Heme-binding protein minibinder: design notes

The target is a bacterial heme-binding protein.

Target sequence: MSGTPPLGLETARQISHRVLDWGEEHETGALTVAVLDTGGHPIVVERSDGSEFLRIDICIGKAWGALGMGVPGRLLAEKAAHAPHFVAALSAASHGRMVPVPGGVLVRRDGEIIGAVGVSGDTSDVDEEAAIDAVEGAGLQADFGQVEEWRRP

Starting minibinder: MVVRKLEVKGLKAEDLVEVLESIDVRYALNPPKDGRYVMQYYKEGGRFVSIFLFQKKNSDKVTVTLRGEEEVVEEMIELFEEAVERYRRR

A model of the two together, with the target as the first chain:
Amino acid sequence: MSGTPPLGLETARQISHRVLDWGEEHETGALTVAVLDTGGHPIVVERSDGSEFLRIDICIGKAWGALGMGVPGRLLAEKAAHAPHFVAALSAASHGRMVPVPGGVLVRRDGEIIGAVGVSGDTSDVDEEAAIDAVEGAGLQADFGQVEEWRRP
Amino acid sequence: MVVRKLEVKGLKAEDLVEVLESIDVRYALNPPKDGRYVMQYYKEGGRFVSIFLFQKKNSDKVTVTLRGEEEVVEEMIELFEEAVERYRRR
Repeated sequence: MSGTPPLGLETARQISHRVLDWGEEHETGALTVAVLDTGGHPIVVERSDGSEFLRIDICIGKAWGALGMGVPGRLLAEKAAHAPHFVAALSAASHGRMVPVPGGVLVRRDGEIIGAVGVSGDTSDVDEEAAIDAVEGAGLQADFGQVEEWRRP
Repeated sequence: MVVRKLEVKGLKAEDLVEVLESIDVRYALNPPKDGRYVMQYYKEGGRFVSIFLFQKKNSDKVTVTLRGEEEVVEEMIELFEEAVERYRRR
């Protein structure tokens, strides 16, 4: 039934390194990146020199929140604009683990979620771009909110 | 879904933000600065194109990256190029 290979360490490291390289190339703030498996557990976490240590928790929370809700952080942020009480309830239900802003991107292979990437260090929109580029550079599909199926409760 | 990359020479990224705003493209979540701009164009039916502008410090070149459905991306490129030409004539 489950024929999609899981996101492995080698691919996660490739994604992580590409995020940091992308940040240098685009003169971003100092980036931190986390790549999580489908269980929401980190495979790789890398913090570039000068990136604030809280960004470790932020990038993990971006990826974790996206996995936990099955939608990328951009859609969670759009939901917060329309239903802030719902998103606040999600934050409480997750015990503060969810960071519902852009920069948490789902990683898909053949349409199936196989993990997520979270990035922190610049504006959340730029964080998202770094994540998208890295996932695509690894030959995988980046899901950052092109799908309209997220509706108000 | 496609990714298209363009280069625009002789303008600043801030000029291209103005060009994009003239054709109904908006900042995504945060107003950016420092040569990195993320903007979005939404078409009826919820389809959108994400547009990333980057200009390295002291560069005459702005890189434009468009991501979205192929049809909408190609439409946006046509509108963008026309708007850039219009801007240059000012």

Everything below, structures and binding outcomes alike, was computed by models, and none of it has been tested in the lab.

In our computational screen, Leu29Ala/Phe48Arg/Lys56Arg was predicted to leave binding about unchanged, so the starting design remained the parent. Binder residue 29 sits in a loop, where leucine packed against the target's Pro102 and its backbone hydrogen-bonded to Asp125; alanine kept only the backbone bond. On the third strand, Phe48 had lain against the target's Phe144, Gly145 and Gln146. Arg48 instead formed a salt bridge with Glu78, its side chain hydrogen-bonded to the backbone of Phe144 and Gly145, and its own backbone bonded to Gln146, but it also came close to the target's positively charged Arg74. In the loop after that strand, Arg56 added a salt bridge to Glu27, which Lys56 had only packed against, and a side-chain bond to the backbone of Glu25. The new polar contacts may have been offset by the crowding of positive charge at Arg74.

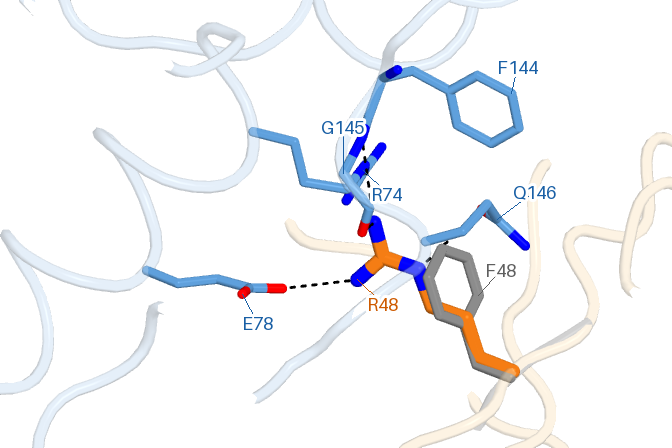
Close-up of Phe48Arg, with the old side chain in gray, the new one in orange and target residues Arg74, Glu78, Phe144, Gly145 and Gln146 in blue. These views use one predicted model apiece and draw its polar contacts as dashes; the discussion ignores those that don't recur across predictions.

With Arg36Lys/Glu44Pro/Met76Ile in place, predicted binding rose, and all three swaps were carried into the new parent. Residue 36 is on the binder's second strand. Its arginine made a salt bridge with the target's Asp122, packed on Thr28 and Val126, and used its side chain to hydrogen-bond to the backbone of Glu27. Lysine reproduced every one of these contacts. Residue 44, at the end of the same strand, and residue 76, in the second helix, had no steady contact with the target before or after. The only other change was that the binder's Val38 no longer packed on Val126. The contacts do not explain the gain, and the design cannot say which swap produced it.

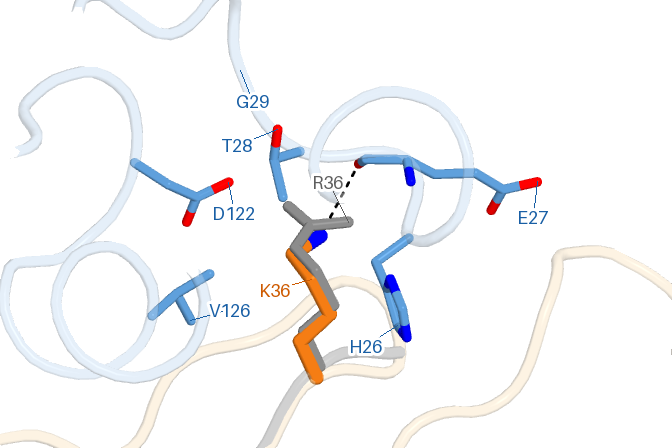
Close-up of Arg36Lys, with target residues His26, Glu27, Thr28, Gly29, Asp122 and Val126.

The predicted effect of Phe52Arg on binding was strongly negative, and the parent was kept. Phe52 is on the third strand, where its ring packed on the target's Trp22, His26 and Glu129. Arginine found salt bridges with Glu128 and Glu129 but lost the packing on Trp22 and His26 and sat near Arg74. The whole binder shifted: Met1 left Gln146, and the backbone bonds from Leu29 and Asn30 to Asp125 disappeared, while Tyr42 gained packing on Val147. A likely reason is that a charged chain cannot replace an aromatic ring against Trp22 and His26, even with acids nearby to pair with.

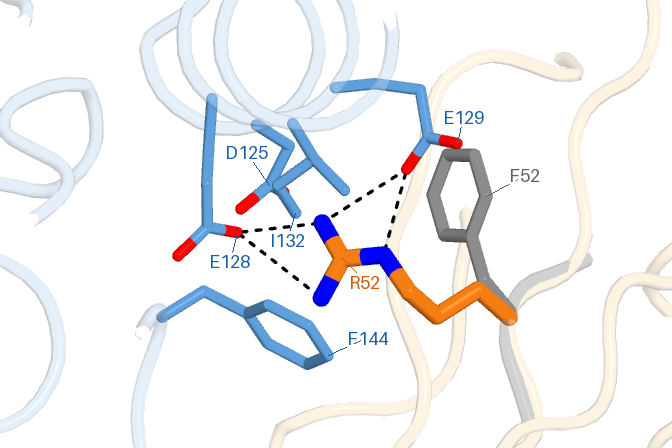
Close-up of Phe52Arg, the old binder laid onto the new pose, with target residues Asp125, Glu128, Glu129, Ile132 and Phe144.

Owing to Lys36Arg/Phe52Ile/Phe54Met, the modelled complex weakened drastically, and the parent stayed as it was. In the parent, Lys36 held Asp122 and the backbone of Glu27, Phe52 packed on Trp22, His26 and Glu129, and Phe54, farther along the same strand, packed on His26 and Glu27. The model could not place the new design with confidence, so there are no new contacts to compare. Losing two aromatic rings at once may be to blame, but the three swaps came together and cannot be separated here.

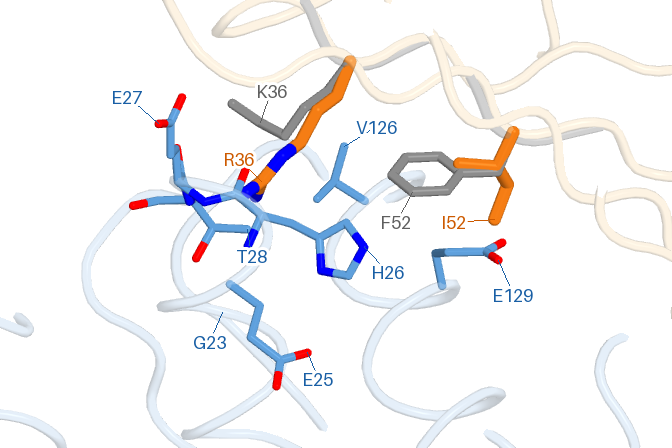
Close-up of Lys36Arg and Phe52Ile, the variant laid onto the earlier design's pose, with target residues Gly23, Glu25, His26, Glu27, Thr28, Val126 and Glu129.

Per the model, Leu29Ser probably boosted affinity for the target, and the swap was carried forward. Loop residue 29 gave up its packing on Pro102 and its backbone bond to Asp125, and the serine side chain hydrogen-bonded to Asp125 instead. Nearby, the binder's Pro32 now packed on the target's Thr123, Asn30 lost its backbone bond to Asp125, and the binder's Asp34 came close to the target's Asp122, two like charges. As this was a single swap, the predicted gain belongs to it. A small polar side chain probably suits the acidic Asp125 better than a greasy one.

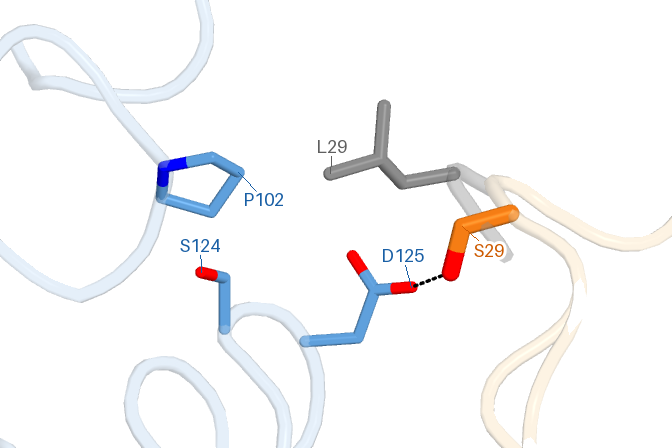
Close-up of Leu29Ser, with target residues Pro102, Ser124 and Asp125.

In our computational screen, Val3Ala/Ser29Asn/Gln55Arg was predicted to weaken binding, and the parent was retained. Residue 3, on the first strand, made only slight contact with the target's Glu136, and loop residue 55 was just as marginal at Glu27; neither changed in this respect. At 29, asparagine packed on Asp125 but did not keep serine's hydrogen bond. The binder's Arg67 gained a salt bridge with Asp133, evidently not enough to compensate. The missing bond at Asp125 is a plausible cause, though the other two swaps cannot be ruled out.

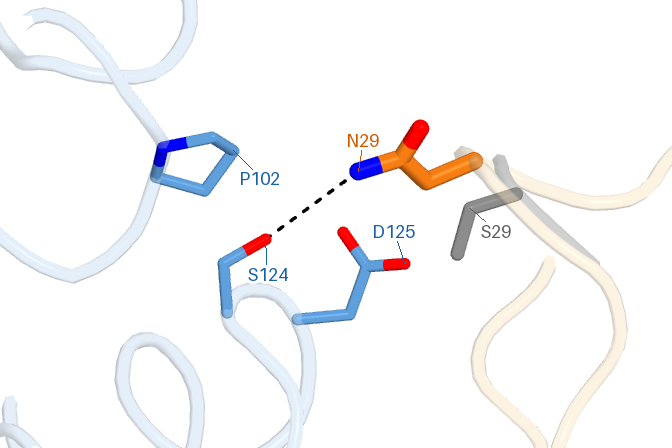
Close-up of Ser29Asn, with target residues Pro102, Ser124 and Asp125.

With Gln40Arg/Gln55Met/Lys57Arg in place, predicted binding fell, and the parent did not change. Gln40, on the second strand, packed on the target's Arg74; Arg40 still did, but now with like charges side by side. Met55 touched Glu27 as lightly as glutamine had, and loop residue 57 kept its backbone bond to Glu27. Elsewhere, Arg67 gained a salt bridge with Asp133 and Pro32 lost its packing on Thr123. Repulsion at Arg74 may have contributed, but no single swap was isolated.

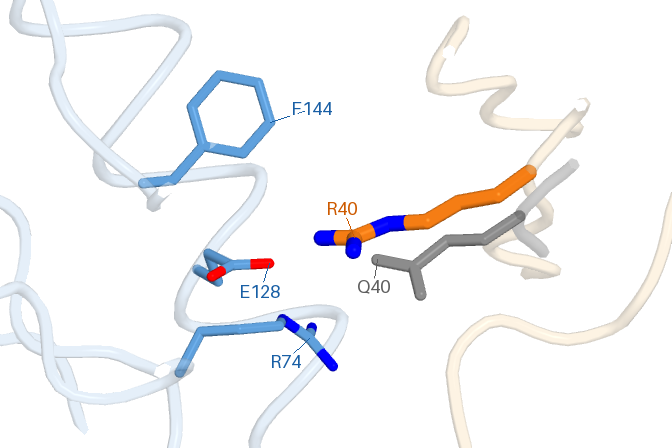
Close-up of Gln40Arg, with target residues Arg74, Glu128 and Phe144.

The predicted effect of Ser29Pro/Pro32Ala/Ser50Arg on binding was roughly neutral, so the parent stood. Proline at 29 lost the hydrogen bond to Asp125, and alanine at loop position 32 lost the packing on Thr123. Ser50, on the third strand, had only packed on the target's Phe144. Arg50 kept that contact, packed on Glu128 and Ile132, made salt bridges with Glu128 and Glu129, and bonded through its side chain to the backbone of Asp125, though it sat near Arg74. The pose shifted, costing Met1 its contact with Gln146, Lys36 its salt bridge with Asp122 and Phe48 its packing on Gly145. The new charge pairs may have roughly paid for these losses.

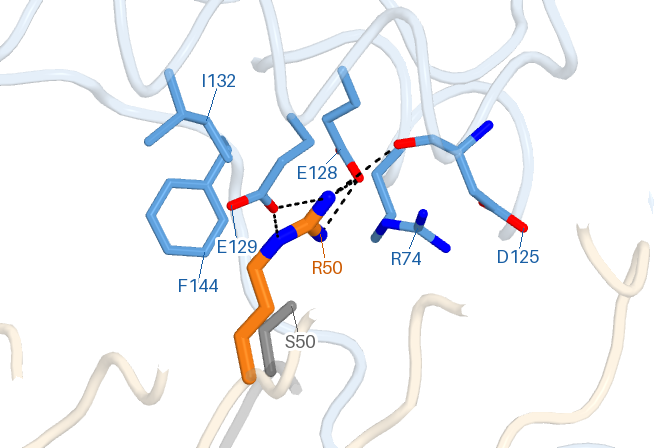
Close-up of Ser50Arg, with target residues Arg74, Asp125, Glu128, Glu129, Ile132 and Phe144.

Owing to Ala28Trp/Phe48His/Arg67Trp, the modelled complex weakened severely, and none of the swaps was kept. Loop residue 28 went from grazing Arg74 and Asp125 to packing on the target's Glu78 and Arg152. His48 held on to Phe144 and reached Trp150, but left Gly145 and Gln146. On the fourth strand, Arg67 had made salt bridges with Glu129 and Glu136 while packing on Ile132 and Glu136. Trp67 packed more widely, adding Asp133 and Phe144, yet had only a hydrogen bond to Glu129 in place of the salt bridges. Met1 and Pro32 also lost their contacts with Gln146 and Thr123. Removing a positive charge from an acidic patch is a likely contributor, with the other two swaps still in question.

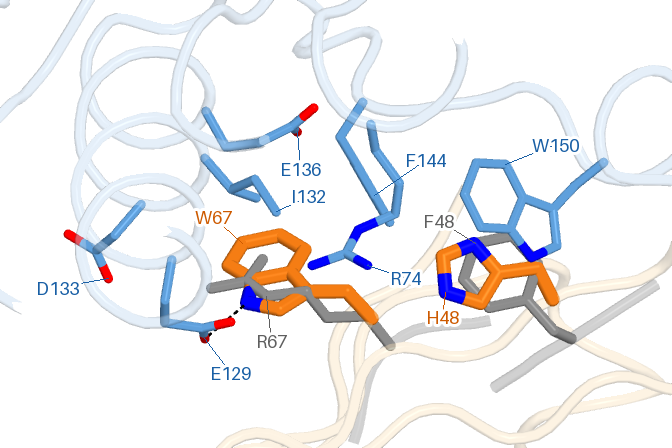
Close-up of Arg67Trp and Phe48His, with target residues Arg74, Glu129, Ile132, Asp133, Glu136, Phe144 and Trp150.

Per the model, Ser29Gly/Phe54Asp/Arg67Tyr probably lowered affinity for the target by a wide margin, and the parent was left alone. Before the swaps, Ser29 hydrogen-bonded to Asp125, Phe54 packed on His26 and Glu27, and Arg67 paired with Glu129 and Glu136. The model settled on no trustworthy pose for the new design, so the replacements' contacts are unknown. Exchanging an aromatic ring for a negative charge beside Glu27 looks unfavorable, but the loss cannot be assigned to one position.

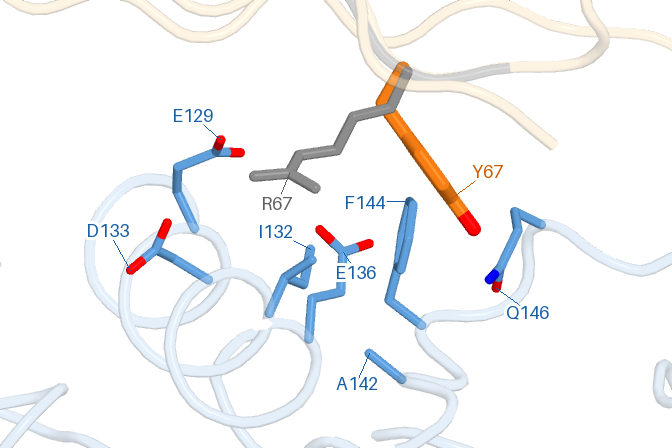
Close-up of Arg67Tyr, the variant laid onto the earlier design's pose, with target residues Glu129, Ile132, Asp133, Glu136, Ala142, Phe144 and Gln146.

In our computational screen, Met1Tyr/Gly45His/Phe48Tyr was predicted to strengthen binding, and all three swaps entered the parent. At the binder's first residue, in a loop, methionine had packed only on Gln146. Tyrosine kept that contact, added packing on Glu136 and Phe144, and hydrogen-bonded to Glu136. Loop residue 45 grazed Glu148 both as glycine and as histidine. Tyr48 stayed on Phe144 but gave up Gly145 and Gln146. The clearest new contacts came from Tyr1, whose ring and hydroxyl group can serve both a greasy and a polar neighbor, although the gain was not traced to it alone.

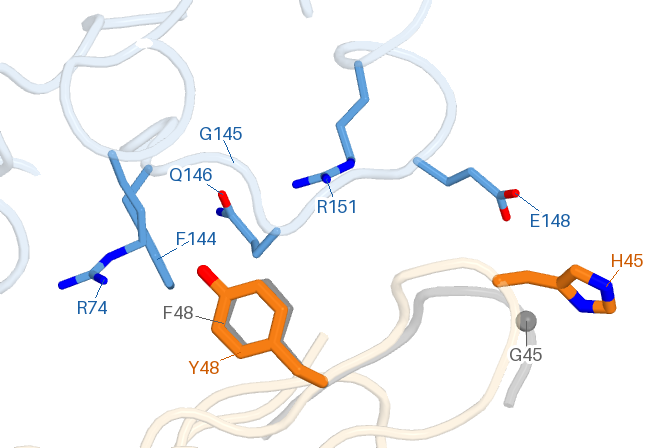
Close-up of Phe48Tyr and Gly45His, with target residues Arg74, Phe144, Gly145, Gln146, Glu148 and Arg151.

With Phe54Thr in place, predicted binding fell steeply, and the parent was kept. Threonine still packed on the target's His26 but no longer on Glu27, and the binder's Tyr48 lost its packing on Phe144. This was a single swap, so the predicted loss is due to position 54. Threonine is smaller than phenylalanine and has no ring, which probably leaves this part of the strand underfilled.

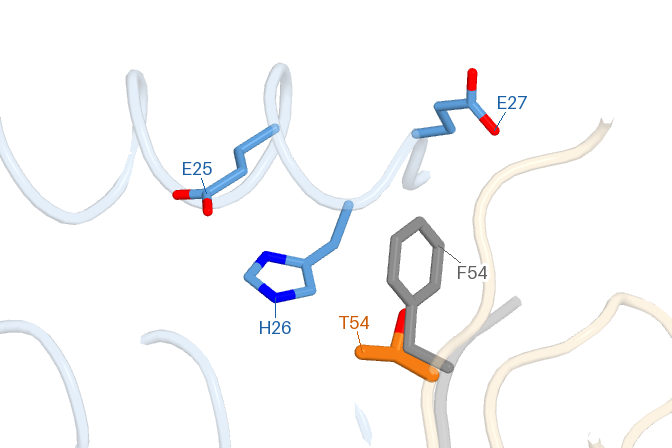
Close-up of Phe54Thr, with target residues Glu25, His26 and Glu27.

The predicted effect of Lys57Asn on binding was close to neutral, and the parent remained. Lys57, in the loop after the third strand, bonded through its backbone to the target's Glu27. Asparagine lost that bond and kept only a slight contact with the same residue. This single hydrogen bond apparently contributed little to the prediction.

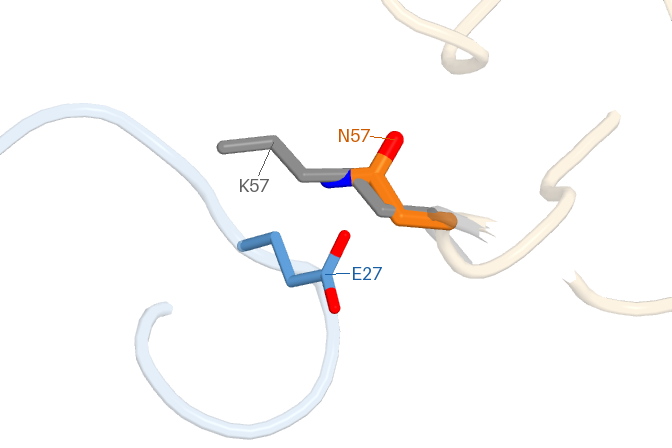
Close-up of Lys57Asn, with target residue Glu27.

Owing to Ser50Met/Phe52Met/Phe54Asn, the modelled complex weakened greatly, and the parent was unchanged. Ser50 had only light contact with Glu129 and Phe144, whereas Phe52 packed on Trp22, His26 and Glu129, and Phe54 on His26 and Glu27. The new design had no reliable predicted pose, which leaves its contacts unread. The loss of both rings is the likeliest reason, though the swap at 50 was not tested separately.

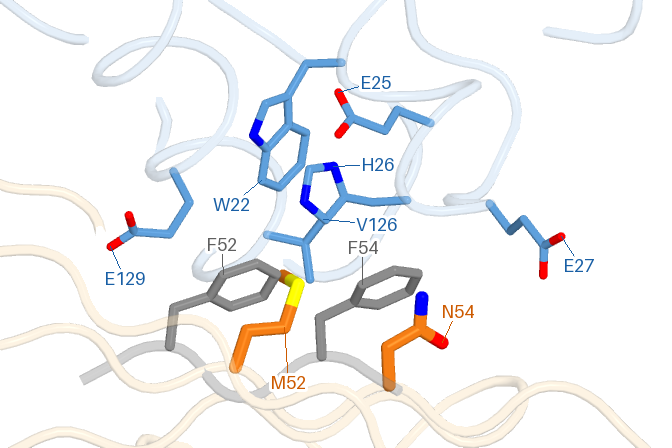
Close-up of Phe52Met and Phe54Asn, with target residues Trp22, Glu25, His26, Glu27, Val126 and Glu129.

Per the model, Phe52Tyr probably did not alter affinity for the target appreciably, and phenylalanine stayed in the parent. Tyrosine kept the packing on Trp22, His26 and Glu129 and added a hydrogen bond to His26. Tyr48 gained packing on Gln146, while Phe54 lost its contact with Glu27. Because tyrosine keeps the aromatic ring, it probably preserves what matters most at this position.

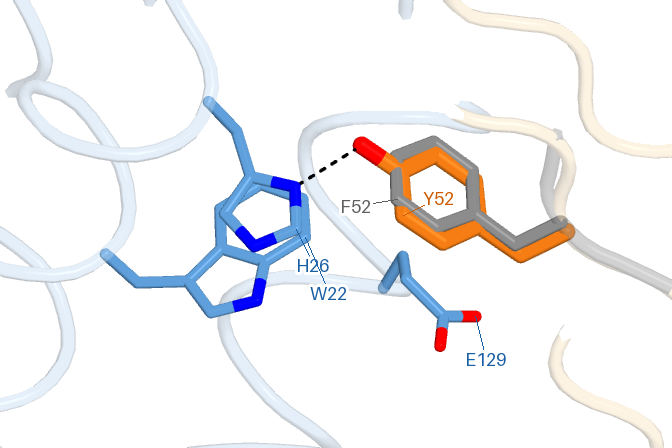
Close-up of Phe52Tyr, with target residues Trp22, His26 and Glu129.

In our computational screen, Lys36Arg was predicted to weaken binding, and lysine was kept. Arginine retained the salt bridge with Asp122, the packing on Thr28 and Val126 and the side-chain bond to the backbone of Glu27, and even extended that bonding to the backbone of His26. The binder's Asp34 also moved away from the target's Asp122. On contacts alone the swap looks harmless or better, so they do not explain the prediction.

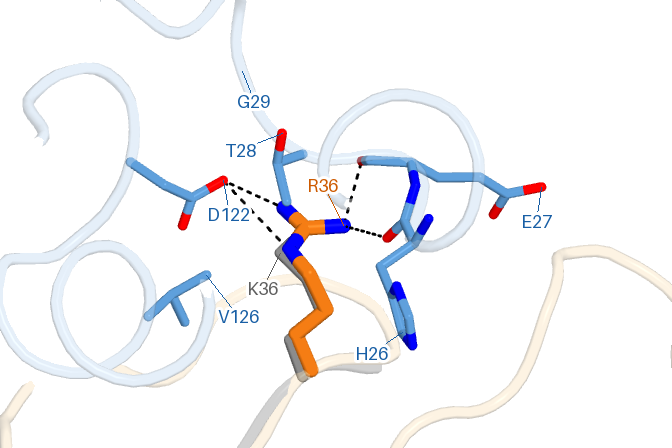
Close-up of Lys36Arg, with target residues His26, Glu27, Thr28, Gly29, Asp122 and Val126.

The best design overall was the one that brought in Tyr1, His45 and Tyr48, on top of Ser29, Lys36, Pro44 and Ile76 from earlier rounds. It was predicted to bind far better than the starting design.

Final minibinder: YVVRKLEVKGLKAEDLVEVLESIDVRYASNPPKDGKYVMQYYKPHGRYVSIFLFQKKNSDKVTVTLRGEEEVVEEIIELFEEAVERYRRR

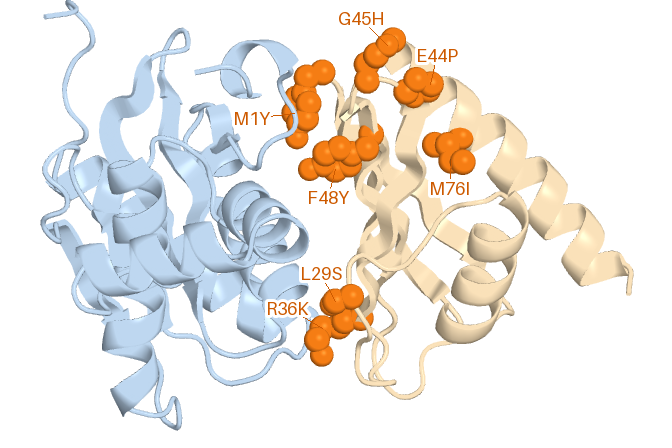
The whole final complex, target in pale blue and binder in pale orange, with the side chains that differ from the start shown as orange spheres.

Taken together, the predictions favor a binder that keeps aromatic rings at 52 and 54 on its third strand, facing the target's Trp22, His26, Glu27 and Glu129. At 52, phenylalanine and tyrosine were about equal and arginine was far worse; at 54, threonine alone was costly. Isoleucine, methionine, asparagine and aspartate at these positions appeared only in combinations that fared badly. Position 36 calls for a positive side chain to pair with Asp122, with lysine favored over arginine for reasons the contacts do not show. Position 29 favors serine, small and polar, beside Asp125; it clearly beat leucine, and no combination that replaced it did better.

Other lessons are less certain because the swaps came in groups. Tyrosine at 1 and 48 looks well suited to the surface around Glu136 and Phe144. Arginine at 67 is worth keeping opposite Glu129 and Glu136, since both designs that replaced it with an uncharged aromatic fared far worse. Extra positive charge near the target's Arg74 is best avoided unless it also gains strong acidic partners, and even then it brought no predicted improvement at 48, 50 or 52. Position 57 seems tolerant, as losing its backbone bond to Glu27 made little predicted difference.